Researcher: The target is bacterial 8-oxo-dGTP diphosphatase.

Target sequence: MKKIRVAAAIICKDGKVFAARRKGGTYDGFWEFPGGKIESGETAEQALIREVREELNAEISIQSFFKRVRWEYPEFILSMDCFLCSLKTPAYELCVHQDARWLDTTEINSVQWLPADISIIEELKTVL

Starting minibinder: MTRSAVTVLFYEAALRLRREGKATEENAERVFDEVARELGLTDPRELEDYRNQFAIVVFSPPPVR

Folding the sequences together gives this model.
């Protein structure tokens, strides 16, 4: 079975996390943590820094590993490495997403997360 | 029960349908109604939202980033 490795940036600031709203496709309008596929020759951290630059035109500092999510689908196994991060730059741009929000623990359940991303929400609330 | 906790339960049920090769419209409708009933969900607007999200997961693989 094919295994696909991705990395996700949980960007934190003042008790809030950054969430981005996908644009296009069958998952249009679902919310996610920024990130993407870990490419050949990259560490998860290198992939994350690259993806945040591509998606948000921003720089991050990676604070710590948070959790690895495993989802087994008929087509592939998804392995998502989630890292707690902070923004190094004062601003971001939505290069591929249609919307973004900073969500505190009372707001984090108000958006419709992707399946892998929603699986970490309750645990994430305990460290915010 | 939080919205995210409810959503996880629906997604687990959707994944089970897909894993078992039983992802048909009839099975999706039946399983959705069973989970909704077990969780005591009665608000039509909430049910419509959960049903739409559930169906996407039953019939579409998640996006690869």
């Amino acid at each position: 079975m094919k295994k696909i490795r991705v990395a996700a940036a949980i960007i934190c600031k003042d008790g809030k996390v950054f969430a981005a709203r996908r644009k296009g496709g069958t998952y249009d309008g679902f919310w996610e943590f920024p990130g993407g596929k870990i490419e050949s020759g990259e560490t998860a951290e290198q992939a994350l820094i690259r993806e945040v630059r591509e998606e948000l035109n921003a720089e991050i500092s990676i604070q710590s590993f948070f959790k690895r999510v495993r989802w087994e689908y008929p087509e592939f196994i998804l392995s998502m490495d989630c890292f707690l991060c902070s923004l190094k730059t004062p601003a971001y741009e939505l290069c591929v997403h249609q919307d973004a929000r900073w969500l505190d623990t009372t707001e984090i359940n108000s958006v419709q997360w992707l399946p892998a991303d929603i699986s970490i929400i309750e645990e994430l609330k305990t460290v915010l | 029960m939080t919205r995210s906790a409810v959503t996880v339960l629906f997604y687990e049920a959707a994944l089970r349908l897909r894993r078992e090769g039983k992802a048909t419209e009839e099975n999706a409708e039946r399983v959705f109604d069973e989970v909704a009933r077990e969780l005591g969900l009665t608000d039509p607007r909430e049910l419509e939202d959960y049903r739409n999200q559930f169906a996407i997961v039953v019939f579409s693989p998640p996006p690869v980033r």

Modeller: All structures and outcomes here are computed predictions, untested by experiment.

Researcher: The first round makes T2S and I56V. Binder T2 hydrogen-bonds to target E122, and I56, in helix 3, rests on target Y27 and F30. What happens?

Modeller: The variant is predicted to bind better and becomes the parent for further substitutions. Both smaller residues keep those contacts, and binder V57 now reaches target Y27. Trimming may allow a closer fit, though neither substitution can be credited alone.

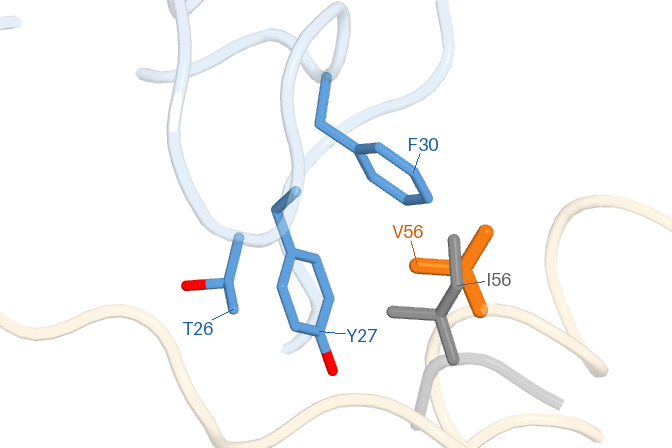
I56V beside target Y27 and F30, with the old side chain gray, the new one orange and target residues blue. In every panel, a dashed line is a polar contact in that particular model; the description keeps to bonds found in a majority of the models.

Researcher: What about S4L with V57F? S4, in helix 1, hydrogen-bonds to target N109 and E122, while V57 touches target Y27.

Modeller: Predicted binding is worse, so the parent stays. F57 adds target F30 and P115, but L4 loses serine's hydrogen bonds, and binder S2 loses its own. The extra packing probably cannot repay that polar loss.

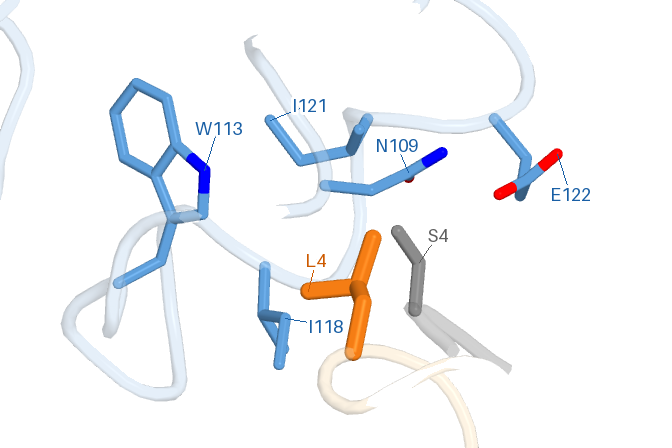
S4L among target N109, I118, I121 and E122.

Researcher: And E12Q with E48A? E12 in helix 1 only grazes target W71, and E48 in helix 3 has no lasting target contact.

Modeller: This pair is expected to bind better and is carried forward. Neither new residue holds the target steadily, so direct contacts don't explain it. Removing two negative charges may ease repulsion from the target's acidic residues.

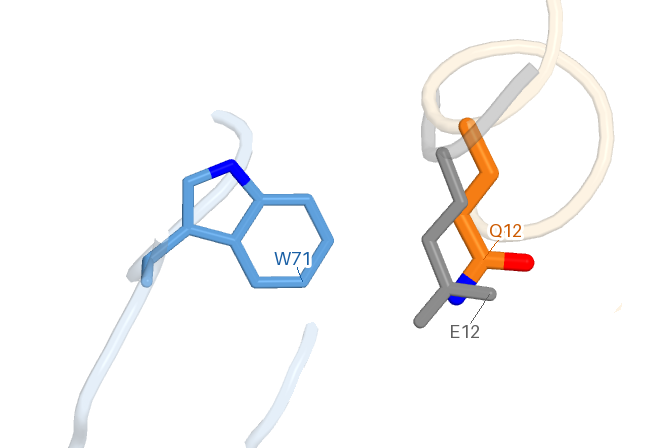
E12Q near target W71.

Researcher: Next come L15Y and D49T. L15 in helix 1 lies against target W71 and Y73, and D49 in helix 3 brushes target Q112.

Modeller: Modelled binding gets worse, and both are dropped. Y15 adds target P115, while T49 has no steady partner. Binder R3 loses hold of target N109, so the larger ring may nudge helix 1 out of place.

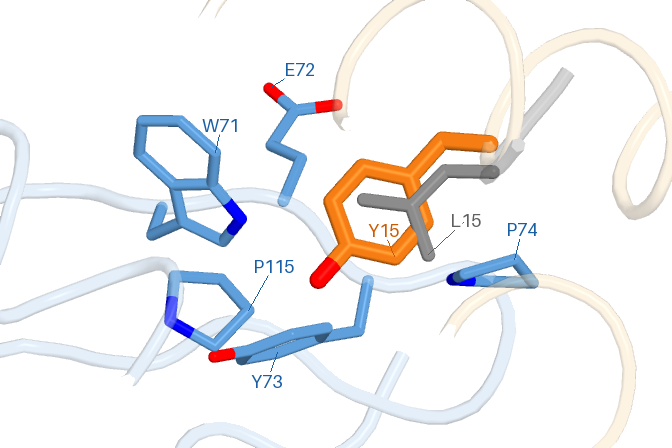
L15Y against target W71, Y73 and P115.

Researcher: What does Y11F do alone? This helix 1 tyrosine contacts target P115 and I118 and hydrogen-bonds to the backbone of target W113.

Modeller: It is predicted to bind better, giving a new parent. F11 keeps the packing without the hydrogen bond. The ring seems to be what this nonpolar patch needs, and the hydroxyl's bond may not repay the cost of shedding water.

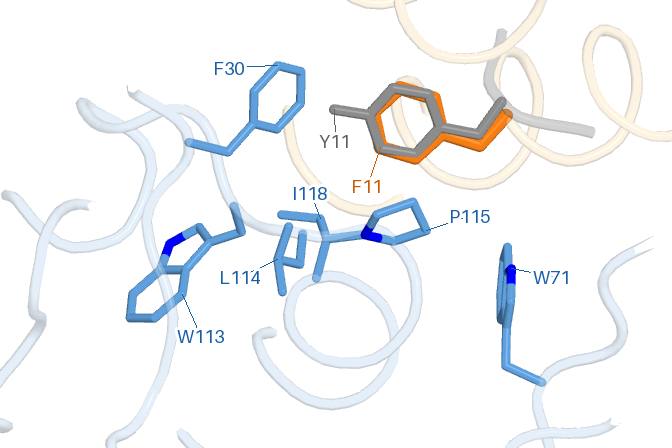
Y11F beside target W113, P115 and I118.

Researcher: How about Q53Y with P62F? Q53 in helix 3 touches target F30 and Q112, and P62, in the tail loop, meets target Y73, E75 and F76.

Modeller: The prediction is for worse binding, leaving the parent in place. Y53 keeps the same partners, while F62 trades target E75 and F76 for P74. Losing proline may loosen the tail, though this round cannot separate the two substitutions.

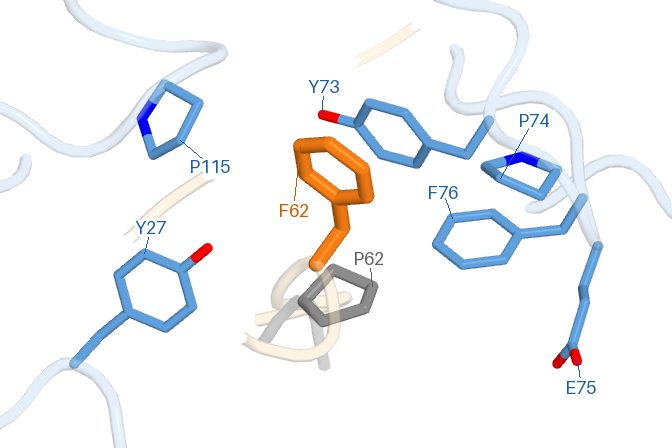
P62F near target Y73, P74, E75 and F76.

Researcher: Now S4V and N52L. S4 bonds to target N109 and E122 and nestles against I118 and I121 there. N52 in helix 3 has no regular target partner.

Modeller: That variant is computed to bind far worse and is set aside. V4 still packs but makes no hydrogen bonds to the target, binder S2 again loses its bond, and L52 stays unengaged. The resemblance to S4L suggests that the serine hydroxyl matters.

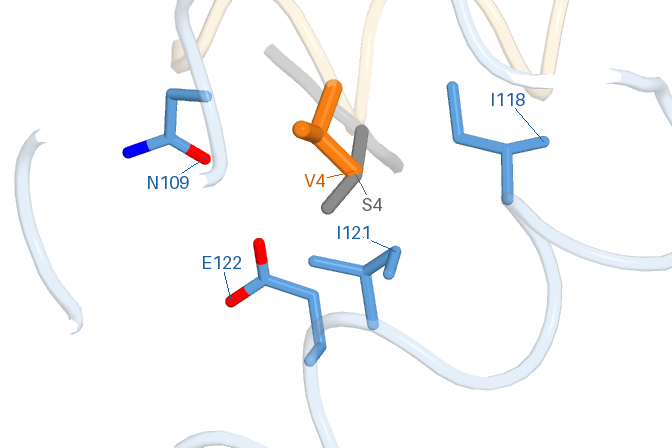
S4V among target N109, I118, I121 and E122.

Researcher: And P62F by itself, replacing the proline that sits on target Y73, E75 and F76?

Modeller: Far worse in predicted binding, so proline stays. F62 touches target Y73, P74 and F76, but binder V57 leaves target Y27. Here the loss belongs to one substitution, plausibly because proline's constrained backbone shapes the tail.

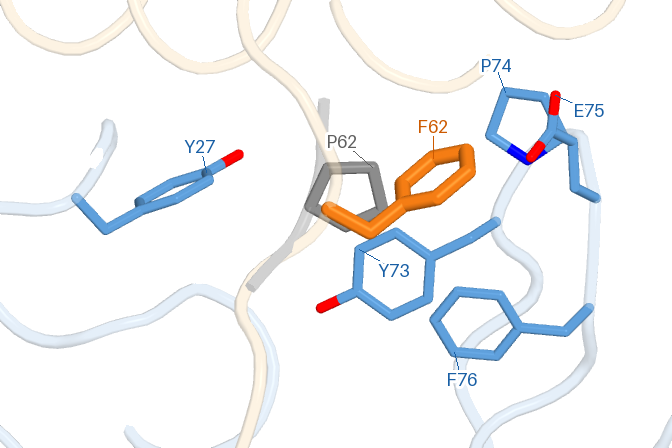
P62F with target Y27, Y73, P74, E75 and F76.

Researcher: What about F11N with R65M? F11 covers target P115 and I118, and the terminal R65 forms salt bridges with target E32 and D117.

Modeller: Expected binding is much worse, and neither is kept. The binder shifts, N11 retains only target I118, and M65 finds no stable contact. Methionine cannot pair with the acids and asparagine poorly suits a nonpolar patch, so either could be responsible.

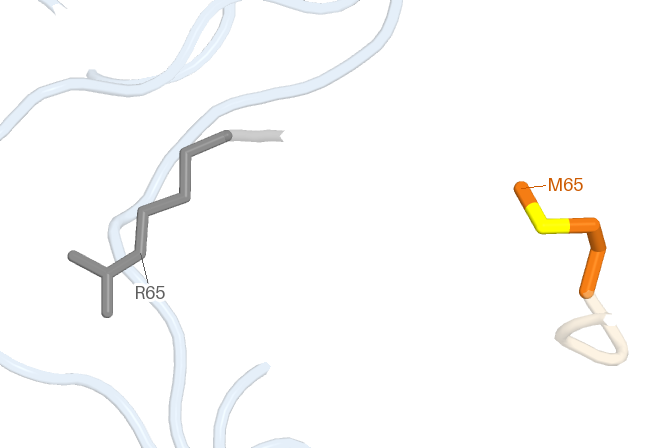
R65M, with the old binder laid onto the new pose and no target residue close enough to draw.

Researcher: Next are R3M and V57E. R3 in helix 1 leans on target N109, and V57 on target Y27.

Modeller: The design is predicted to bind far worse, so the parent stands. It has no reliable placement, leaving new contacts unknown. A negative charge beside the target's aromatic surface is one possible cause.

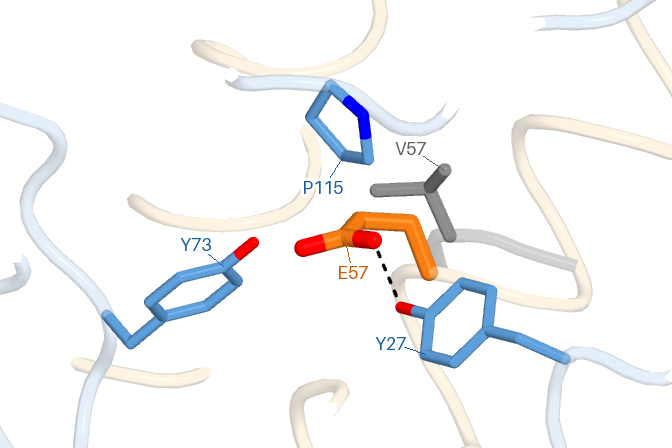
V57E near target Y27, Y73 and P115.

Researcher: What of P62K with P63S? P62 contacts target Y73, E75 and F76, and its tail neighbour P63 contacts target Y27 and L114.

Modeller: Modelled binding is far worse, and the pair is discarded. The binding arrangement is too uncertain to read. Replacing two prolines probably makes the tail floppier and costlier to order against the target.

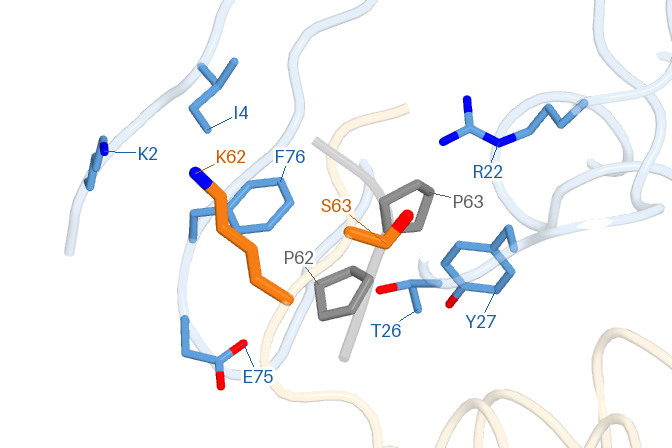
P62K and P63S near target R22, Y27, E75 and F76.

Researcher: And F11Y with L15F? F11 sits on target P115 and I118, and L15 on target W71 and Y73.

Modeller: This is expected to bind worse and isn't retained. Y11 regains its bond to target W113, and F15 adds target P74 and P115, yet binder S2 and S4 each lose a hydrogen bond. As with L15Y, bulk here may unseat the start of the helix.

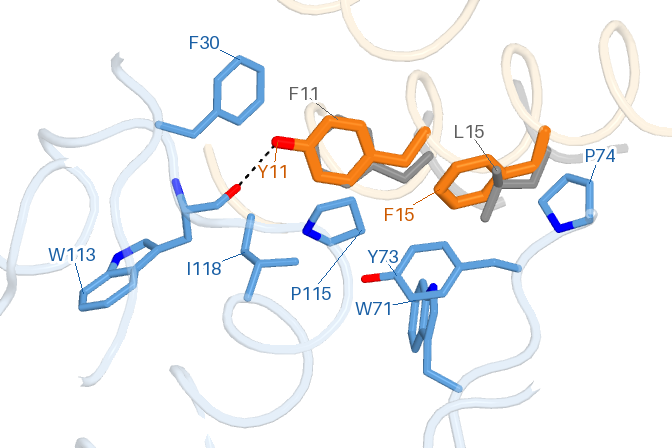
F11Y and L15F beside target W71, Y73, W113 and P115.

Researcher: How do D49S and V56Y fare? D49 has no persistent target contact, while V56 touches target Y27 and F30.

Modeller: Predicted binding is better, and both join the parent. Y56 keeps those aromatic partners and hydrogen-bonds to the backbone of target Y27. The tail also gains backbone hydrogen bonds to target T26 and R22. Since S49 remains unengaged, tyrosine is the likelier contributor, though it isn't isolated.

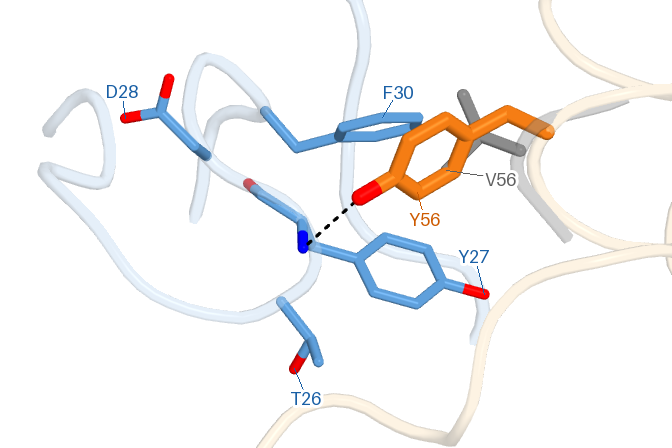
V56Y beside target T26, Y27, D28 and F30.

Researcher: Now R18H and R19K in helix 1. Both arginines touch target P74, and R18 forms a salt bridge with target E75.

Modeller: The pair is computed to bind far worse, so both arginines remain. H18 keeps the proline contact but loses the bridge, while K19 forms one with target E72. The new pairing apparently cannot replace the old, which a shorter, mostly neutral histidine is ill-suited to make.

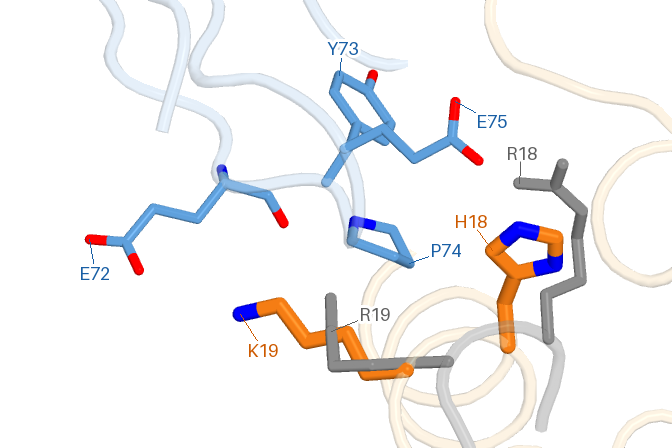
R18H and R19K near target E72, P74 and E75.

Researcher: What does P63A do? That proline now lies against target Y27, Y73 and L114.

Modeller: Much worse binding is predicted, and the parent is unchanged. A63 keeps target Y27 and L114 but loses Y73, and binder V8 and Q12 leave target W71. Proline likely supplies both packing surface and stiffness.

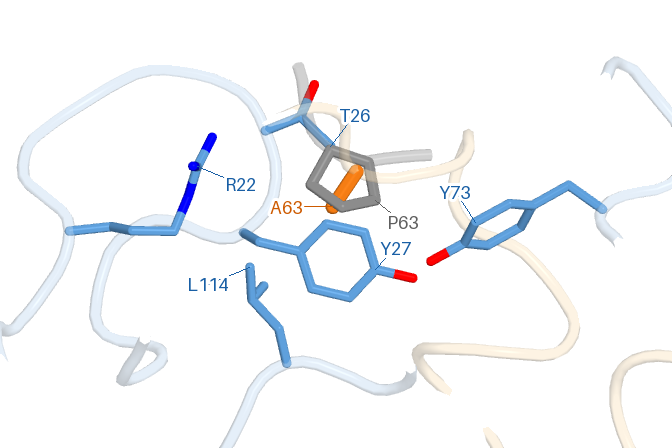
P63A among target Y27, Y73 and L114.

Researcher: And A5L with R18P? A5 in helix 1 skims target E122, while R18 engages target P74 and E75.

Modeller: They are expected to bind far worse and are left behind. No dependable pose emerges. Proline removes the positive charge and may distort the helix, although leucine's share is unknown.

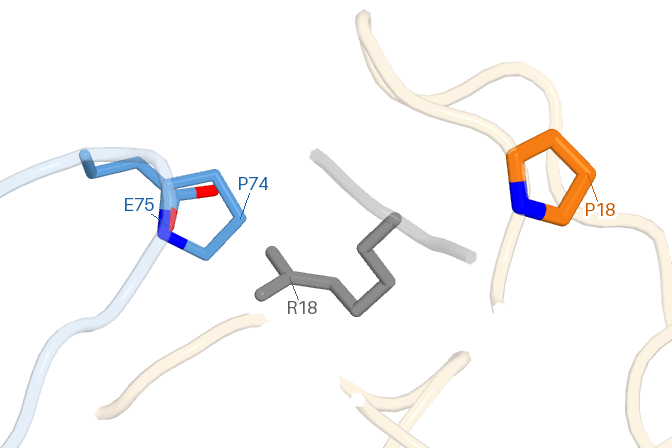
R18P near target P74 and E75, with the variant laid onto the earlier design's pose.

Researcher: What about S4H and R19L? S4 hydrogen-bonds to target N109 and E122, and R19 rests on target P74.

Modeller: Predicted binding is far worse, so neither is adopted. The binder cannot be placed with confidence. Histidine may be too large for serine's niche, consistent with the other replacements there, but R19L could also contribute.

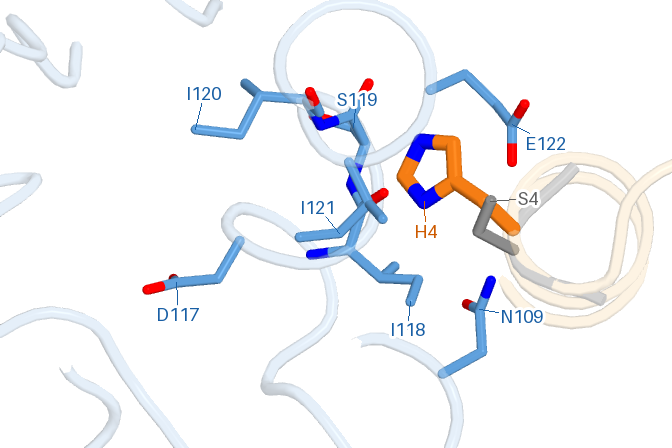
S4H near target N109, I118, I121 and E122, with the variant laid onto the earlier design's pose.

Researcher: Which design comes out best overall?

Modeller: The one carrying T2S, Y11F, E12Q, E48A, D49S and I56Y, the last reached through valine. It is predicted to bind far better than the start, with a confidently modelled interface.

Its sequence: MSRSAVTVLFFQAALRLRREGKATEENAERVFDEVARELGLTDPRELASYRNQFAYVVFSPPPVR

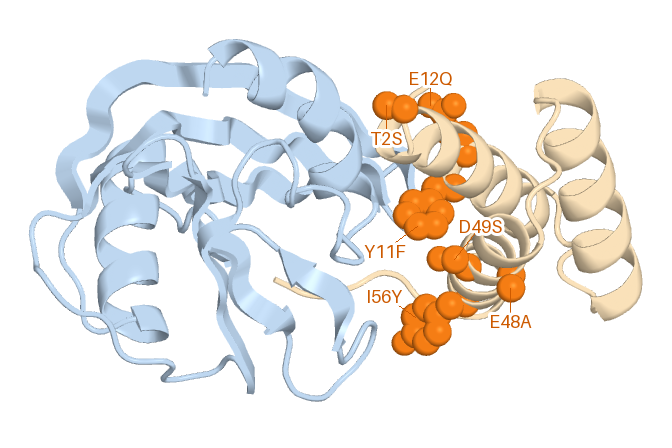
The whole final complex, with the target pale blue, the binder pale orange and side chains that differ from the start as orange spheres.

Researcher: So what does this target want from a binder?

Modeller: Along helix 1, the predictions favor small hydroxyl side chains at positions 2 and 4 for target E122, phenylalanine at 11 for target P115 and I118, leucine at 15 for target W71 and Y73, and arginine at 18 for target E75. In helix 3 they favor tyrosine at 56 and valine at 57 against target Y27. The tail does best with prolines at 62 and 63, and arginine at 65 facing target E32 and D117. Neutral residues in place of the acids at binder positions 12, 48 and 49 also appear in the favored design.

The predictions disfavor larger residues at 4, aromatics at 15, replacing either of those prolines, and giving up the arginine salt bridges. Only positions 11, 62 and 63 are changed in isolation, so the other preferences are less certain. Added contacts often fail to help when hydrogen bonds elsewhere are lost.